# Mutating a nanobody against an archaeal ASCH domain-containing protein

Target sequence: MRFDVECVKQCLIEKGKVFTVRSYCLANANVYVDGVGICRRIRGFEVKQKSDLKKFVKLSGFGSVEEWWDKVSEFYGNKRKWLYLVKRL

Starting nanobody (VHH): QVKLEESGGGSVQAGGSLRLSCAASGHTGRYSVMGWFRQVPGKEREGVARIFIIPDIAWYADSVRDRFTISQDNAKNTVYLQMNSLKLEDTAIYYCTLLIDREYEPNGEYEVWGQGTQVTVSS

Predicted complex (target, then binder):
Amino acid sequence: MRFDVECVKQCLIEKGKVFTVRSYCLANANVYVDGVGICRRIRGFEVKQKSDLKKFVKLSGFGSVEEWWDKVSEFYGNKRKWLYLVKRL
Amino acid sequence: QVKLEESGGGSVQAGGSLRLSCAASGHTGRYSVMGWFRQVPGKEREGVARIFIIPDIAWYADSVRDRFTISQDNAKNTVYLQMNSLKLEDTAIYYCTLLIDREYEPNGEYEVWGQGTQVTVSS
């Protein structure tokens, strides 16, 4: 599993878990994260709007939901998106 | 076999409160996400509230934000939906859902749904 945004990867390294958004609907799985090791990716729910992320920002690596949403929009635009929890095993 | 039992539904006047409960029974494995959906007959189901069991963080639909609260009691394998300031448009069948994580299987989860509990809000 790849993390292109450094603040997100650092959250996973420092806190052992991170919320992240992807444009695929994927089942739960063990995933390898470069520089971290084996993690568990847990599927949450579809993200349709910025307010869906507000409560999760403290475990996202972003300083605000606005910053997080701007990045999500940059990567995915209007594509369907899902929230995941990734935790280090 | 995992089963979900919803309770706490019923009739209430607008502005009133109800508390729904959802108890999981059977061999459940690890819960990852629990939540509530609702359905008005003839319409599609809509998400109401969902919670990651760990780290205990909840999401709410905009239509119920600040009025509804989802919570959990892991010792009882139970999730609750506290519904305050109920409106006529909250009338629906409410379904509990549970996403079970099969951590022992590298790729796996499955979702369980309850039978539903009726909530009716009258003026």

The site on this ASCH domain-containing protein has a hydrophobic half and a polar half. The binder's CDR2 covers a patch formed by target strand residues Phe19, Phe45, Leu83 and Leu85, together with Phe56 from a helix. CDR3 meets the target's loop at Ala27 and Asn28 and its strand residues Arg40 and Arg43.

All structures here are predictions, and effects on binding are computed from their interfaces rather than measured. Numbering is sequential along each chain, with no antibody scheme. Each trial mutates the running best binder, initially the starting nanobody, and is compared with it.

## Trial 1: Met for Phe52

Methionine in place of Phe52 comes out far behind in the prediction. The original CDR2 ring lies against target Phe19, Gly44, Phe45, Phe56, Leu83 and Leu85, whereas the variant cannot be placed reliably. A flexible methionine probably cannot fill this patch as a flat ring does.

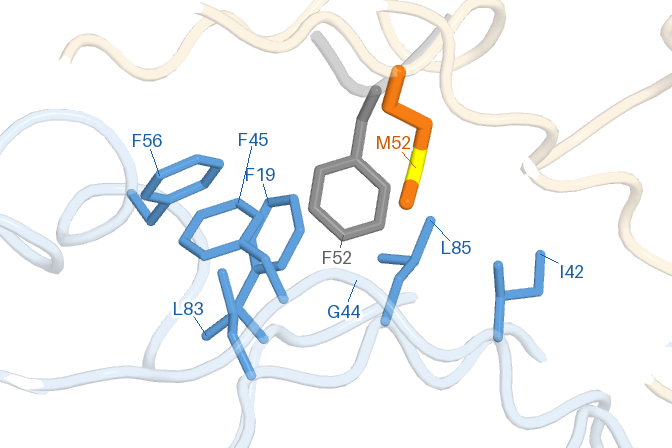
Methionine (orange) in place of Phe52 (gray), overlaid on the earlier pose, with target residues including Phe19, Phe45 and Phe56 in blue. Each close-up shows one of several predicted models, with close polar atoms joined by dashes; a bond that most other predictions lack is treated as absent in the text.

## Trial 2: Thr for Val33, Asn for Asp101

With threonine in place of Val33 and asparagine in place of Asp101, the predicted effect is negative. Val33 in CDR1 only grazes the target, while Asp101 in CDR3 hydrogen-bonds to target Asn28 and forms a salt bridge with Arg40. The lost charge is a plausible cause, but the variant's pose is uncertain and neither mutation is isolated.

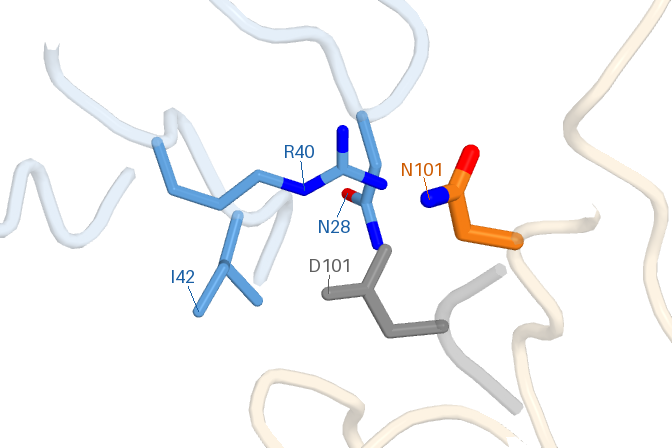
Asparagine in place of Asp101, near target Asn28, Arg40 and Ile42.

## Trial 3: Leu for Phe52

The design with leucine in place of Phe52 is predicted to bind far more weakly. No dependable pose emerges. Leucine, like methionine, is hydrophobic, so the patch appears to need the ring's size and shape too.

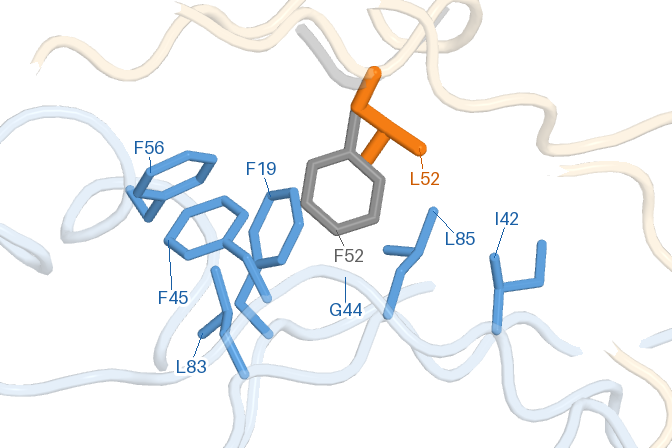
Leucine in place of Phe52, overlaid on the earlier pose beside target Phe19, Phe45 and Phe56.

## Trial 4: Met for Ile57, Arg for Trp59

Methionine in place of Ile57 and arginine in place of Trp59 leave the design far behind in the prediction. In CDR2, Ile57 contacts target Phe19, Lys55 and Phe56, while Trp59 rests against Phe45 and Phe56 and hydrogen-bonds to target Asp52. The variant has no convincing placement, perhaps because a charge replaces a broad aromatic surface, though either mutation could contribute.

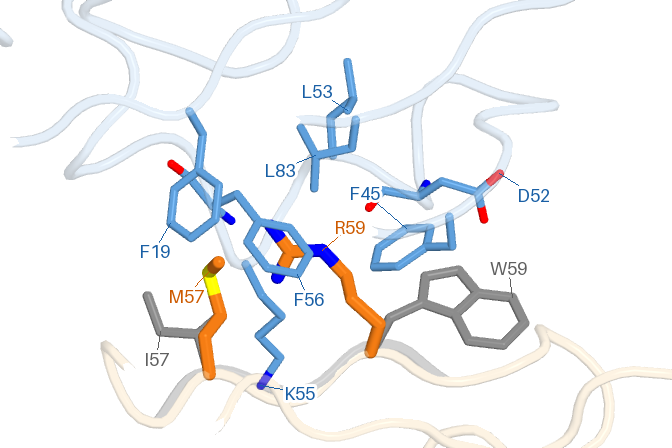
Binder Met57 and Arg59, overlaid on the earlier pose near target Phe19, Phe45, Asp52 and Phe56.

## Trial 5: Asp for Glu109

Aspartate in place of Glu109 comes out ahead in the prediction and is carried forward. The shorter CDR3 acid keeps the packing with target Ala27 and Asn28, the hydrogen bond to Asn28's backbone and the salt bridge to Arg43. Binder Leu99 now meets Arg43 too, while Ile57 leaves target Phe19. The shorter reach may let CDR3 settle closer.

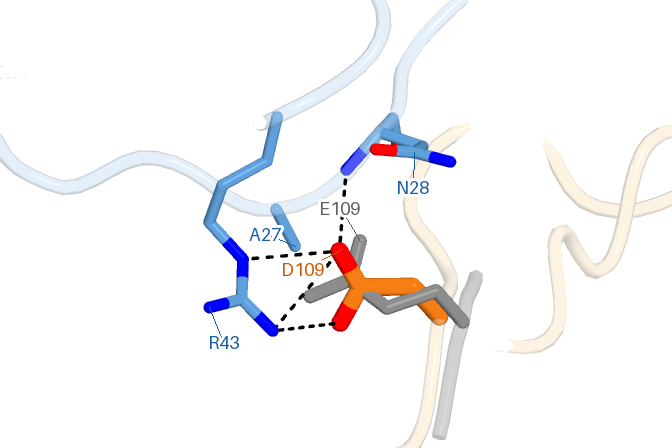
Aspartate in place of Glu109, with target Ala27, Asn28 and Arg43.

## Trial 6: Val for Arg50, Leu for Pro55

For valine in place of Arg50 with leucine in place of Pro55, the predicted effect is strongly negative. In CDR2, Arg50 lies against target Phe45, and Pro55 against target Phe19 and Leu59. The variant lacks a reliable pose. Valine may be too short, or the loop may need proline's rigidity.

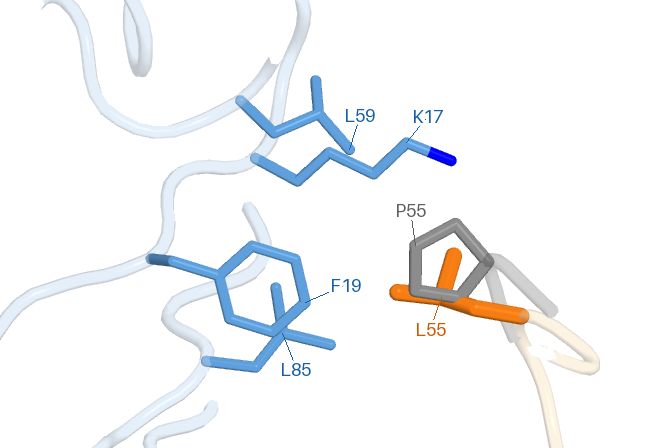
Leucine in place of Pro55, with target Lys17, Phe19, Leu59 and Leu85.

## Trial 7: Gly for Glu103

With glycine in place of Glu103, the nanobody is predicted to bind more weakly. Both residues only brush target Arg40, but binder Asp101 loses its packing against target Asn28, and Asp109 loses its Ala27 contact and its hydrogen bond to Asn28. Glycine's flexibility may loosen CDR3 as a whole.

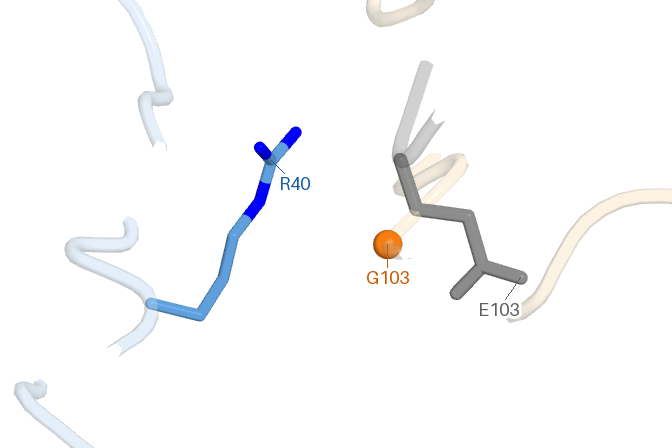
Glycine in place of Glu103, near target Arg40.

## Trial 8: Asn for Ala58

Asparagine in place of Ala58 falls behind in the prediction. The CDR2 alanine hardly reaches target Lys55 and Phe56, whereas asparagine hydrogen-bonds to Lys55, and binder Ile57 regains target Phe19. These gains do not explain the result: an extra hydrogen bond need not be a net benefit.

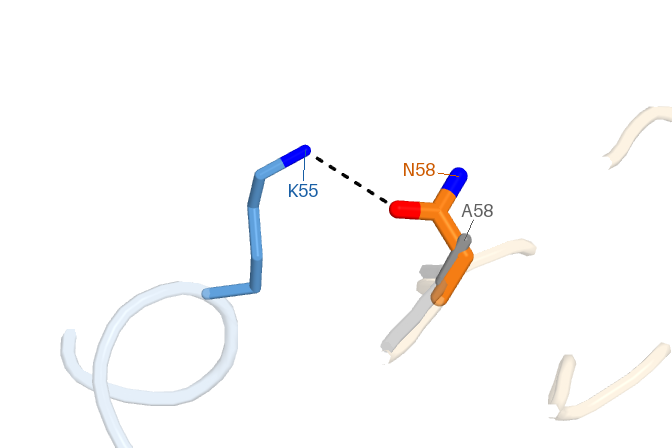
Asparagine in place of Ala58, beside target Lys55.

## Trial 9: Tyr for Phe52, Thr for Asp109

Combining tyrosine in place of Phe52 with threonine in place of Asp109 has a strongly negative predicted effect. The complex can no longer be modelled with confidence. Tyrosine would bring a hydroxyl into the hydrophobic patch, and threonine cannot form the salt bridge to target Arg43, so either could be responsible.

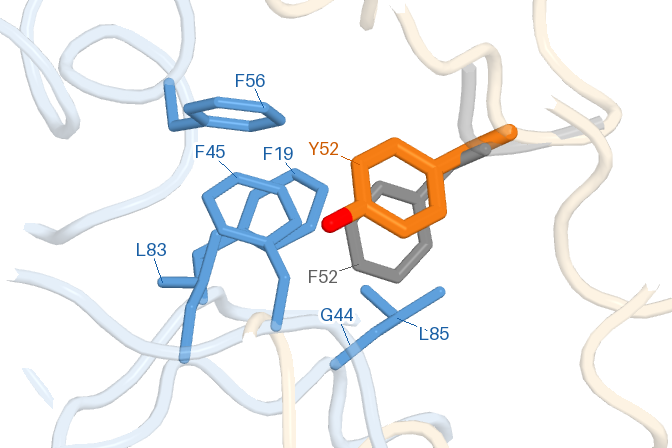
Tyrosine in place of Phe52, overlaid on the earlier pose among target Phe19, Phe45, Phe56 and Leu83.

## Trial 10: Asp for Pro106

With aspartate in place of Pro106, the design is predicted to bind more tightly and becomes the running best. This CDR3 position trades a backbone hydrogen bond with target Asn30 for one to Arg40, and binder Asn107 gains contact with target Ala29. Removing proline's constraint may help the loop adjust.

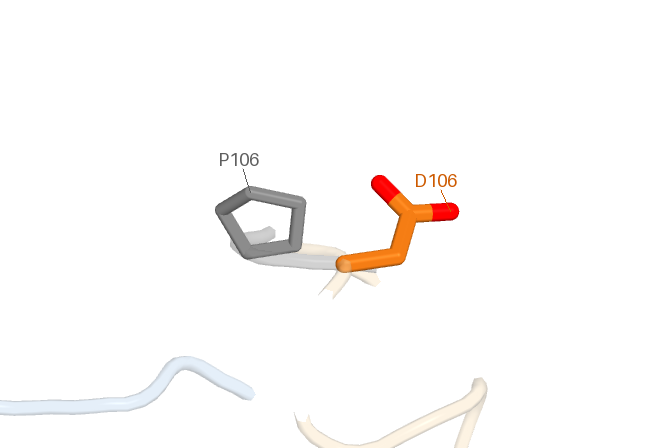
Aspartate in place of Pro106, with no target residue close enough to draw.

## Trial 11: Lys for Arg30

Lysine in place of Arg30 comes out about level in the prediction and is not kept. The CDR1 arginine sits near the like charge of target Lys87, while lysine makes no lasting contact. Binder Ser32 picks up target Ile42, but neither difference seems to matter much.

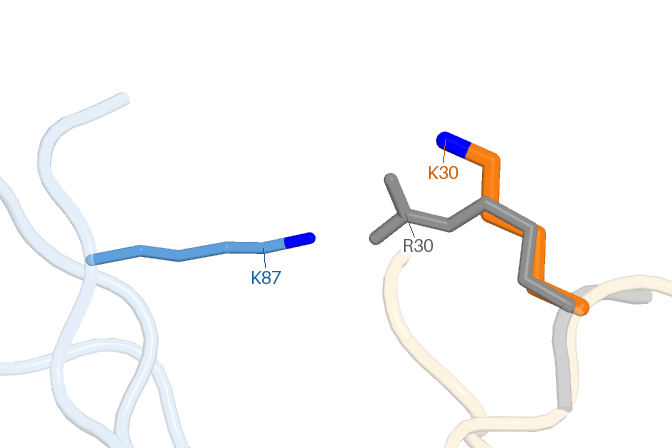
Lysine in place of Arg30, with target Lys87.

## Trial 12: Tyr for Arg102

Tyrosine in place of Arg102 has a roughly neutral predicted effect, so the running best stands. Either residue only skims target Arg40, which suggests this CDR3 side chain contributes little. A new hydrogen bond from binder Asn107 to the backbone of target Asn30 brings no evident gain.

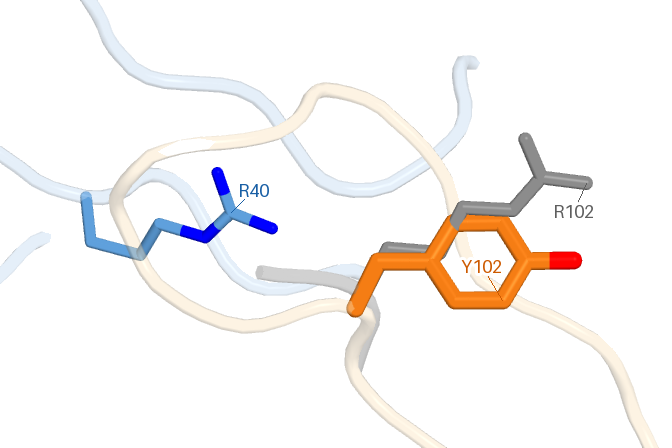
Tyrosine in place of Arg102, near target Arg40.

## Trial 13: Ile for Tyr31, Asp for Tyr104

Isoleucine in place of Tyr31 and aspartate in place of Tyr104 together come out ahead in the prediction, and both are kept. Neither position, in CDR1 and CDR3 respectively, touches the target consistently before or after. Binder Asp106 and Asn107 even lose their contacts with target Arg40 and Ala29. The contacts leave the gain unexplained, and neither mutation can be credited alone.

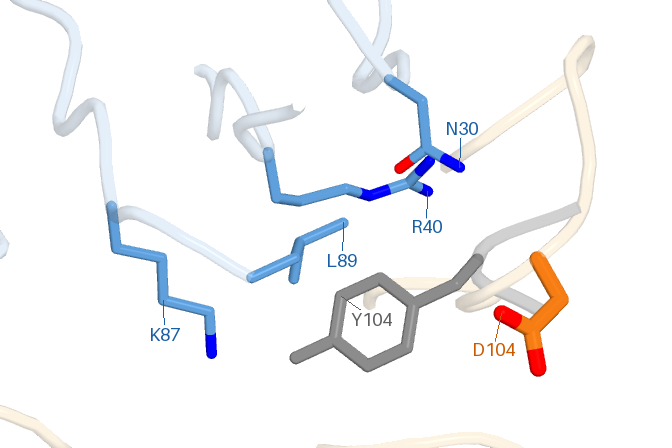
Aspartate in place of Tyr104, with target Asn30, Arg40, Lys87 and Leu89.

## Trial 14: Ile for Arg50, Met for Phe52

With isoleucine in place of Arg50 and methionine in place of Phe52, the nanobody is predicted to bind far more weakly. Both original residues press against target Phe45, and the variant finds no trustworthy pose. Met52 alone is very damaging in trial 1, so isoleucine's share is unknown.

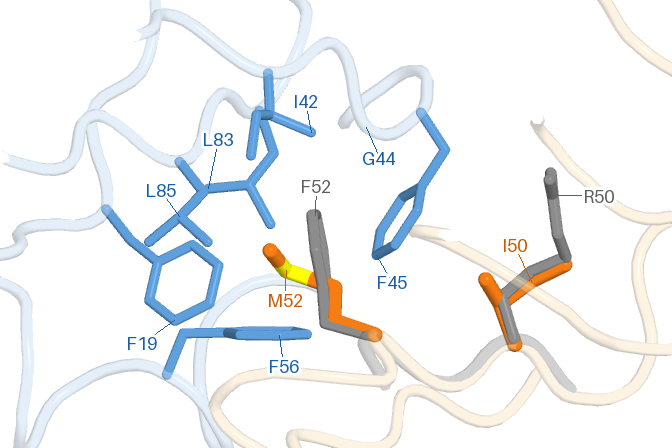
Binder Ile50 and Met52, overlaid on the earlier pose near target Phe19, Phe45 and Phe56.

## Trial 15: Gly for Asp104, Pro for Asp106

Glycine in place of Asp104 and proline in place of Asp106 leave the prediction about unchanged, and neither is adopted. Position 104 still has no stable contact. Where Asp106 only grazes target Asn28, proline makes backbone hydrogen bonds with Asn30 and Arg40. The two acids look dispensable, although opposing effects could be cancelling.

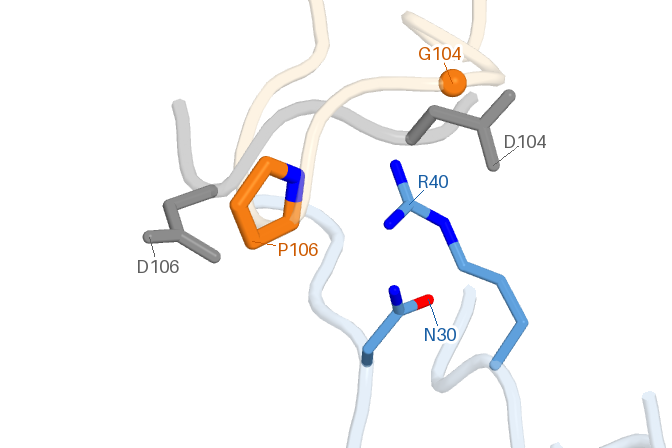
Binder Gly104 and Pro106 replacing aspartates, with target Asn30 and Arg40.

## Trial 16: Glu for Asp101, Gly for Asp104

For glutamate in place of Asp101 with glycine in place of Asp104, the predicted effect is negative. Glu101 keeps the salt bridge to target Arg40 but loses the hydrogen bond and packing with Asn28, and binder Phe52 loses target Leu83. Position 104 remains out of steady contact, so the longer acid is the likelier cause, though it is not tested alone.

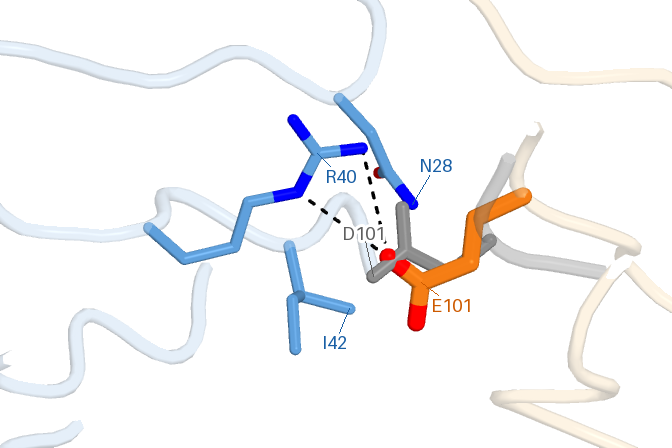
Glutamate in place of Asp101, with target Asn28, Arg40 and Ile42.

## Trial 17: Tyr for Asp101

Tyrosine in place of Asp101 comes out far behind in the prediction. The ring lies against target Arg40 and Ile42, but the salt bridge and Asn28 contacts disappear. Binder Gly108 and Asp109 also lose their hydrogen bonds to target Asn28, and Phe52 loses target Leu83. A bulky neutral residue apparently disrupts the surrounding polar network.

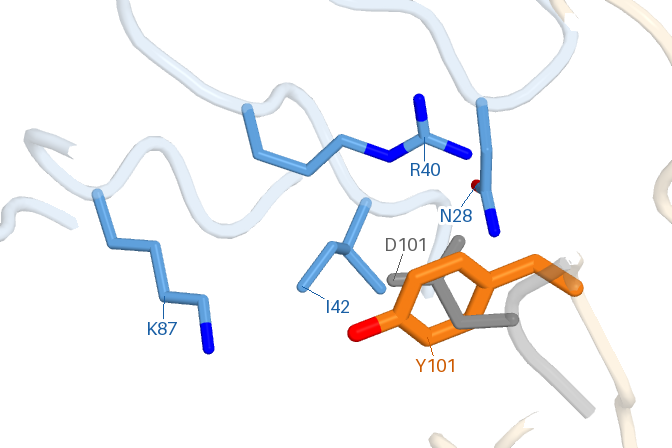
Tyrosine in place of Asp101, with target Asn28, Arg40, Ile42 and Lys87.

## Trial 18: Gln for Ala58

The design with glutamine in place of Ala58 is predicted to bind more weakly. Like alanine, glutamine scarcely meets target Lys55 and Phe56, and binder Ile57 regains target Phe19. The contacts offer no clear cause, but with asparagine also behind, a small or nonpolar residue may suit this position.

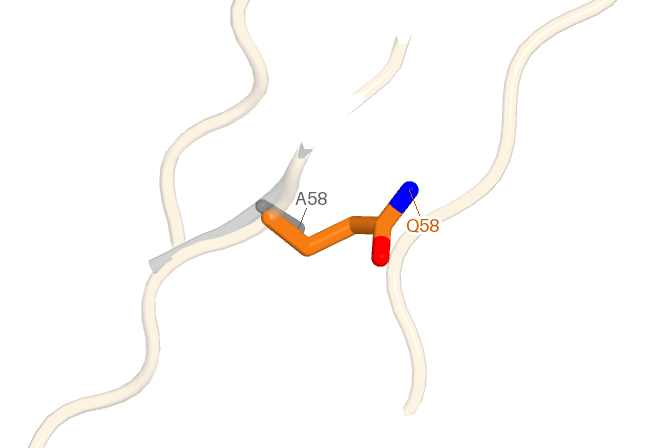
Glutamine in place of Ala58, with no target residue near enough to draw.

## The overall best design

The best design comes from trial 13 and is predicted to bind far more tightly than the start, with a confidently modelled interface. It carries isoleucine in place of Tyr31 and aspartate in place of each of Tyr104, Pro106 and Glu109.

Final sequence: QVKLEESGGGSVQAGGSLRLSCAASGHTGRISVMGWFRQVPGKEREGVARIFIIPDIAWYADSVRDRFTISQDNAKNTVYLQMNSLKLEDTAIYYCTLLIDREDEDNGDYEVWGQGTQVTVSS

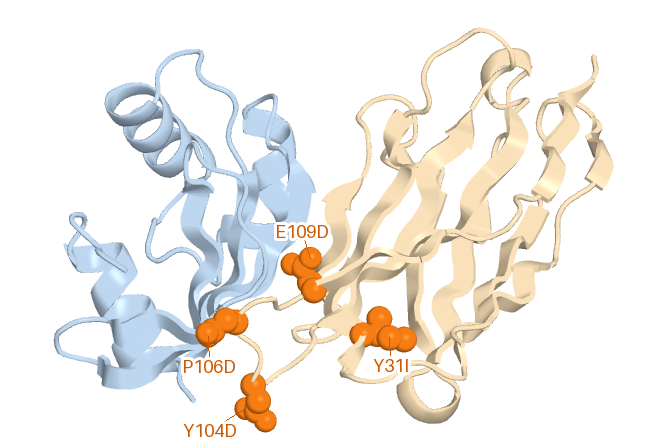
The final complex, with the target pale blue, the binder pale orange and side chains that differ from the start as orange spheres.

## What this target wants from a binder

On the hydrophobic half, the predictions favor phenylalanine at binder position 52, where methionine and leucine each fare far worse. Binder Arg50, Pro55, Ile57 and Trp59 complete the packing and look worth preserving, though they are only mutated in pairs. Framework Asp62 hydrogen-bonds to target Gln49 and Ser51, but its importance is untested.

On the polar half, the predictions favor short acids: binder Asp101 facing target Arg40 and binder Asp109 facing target Arg43, both also engaging target Asn28. Binder positions 30, 102, 104 and 106 appear more tolerant of change.

The predictions argue against bulk or loss of charge at binder position 101, glycine at 103 and amide side chains at 58. They favor designs that keep both the aromatic packing and the network around target Asn28 intact.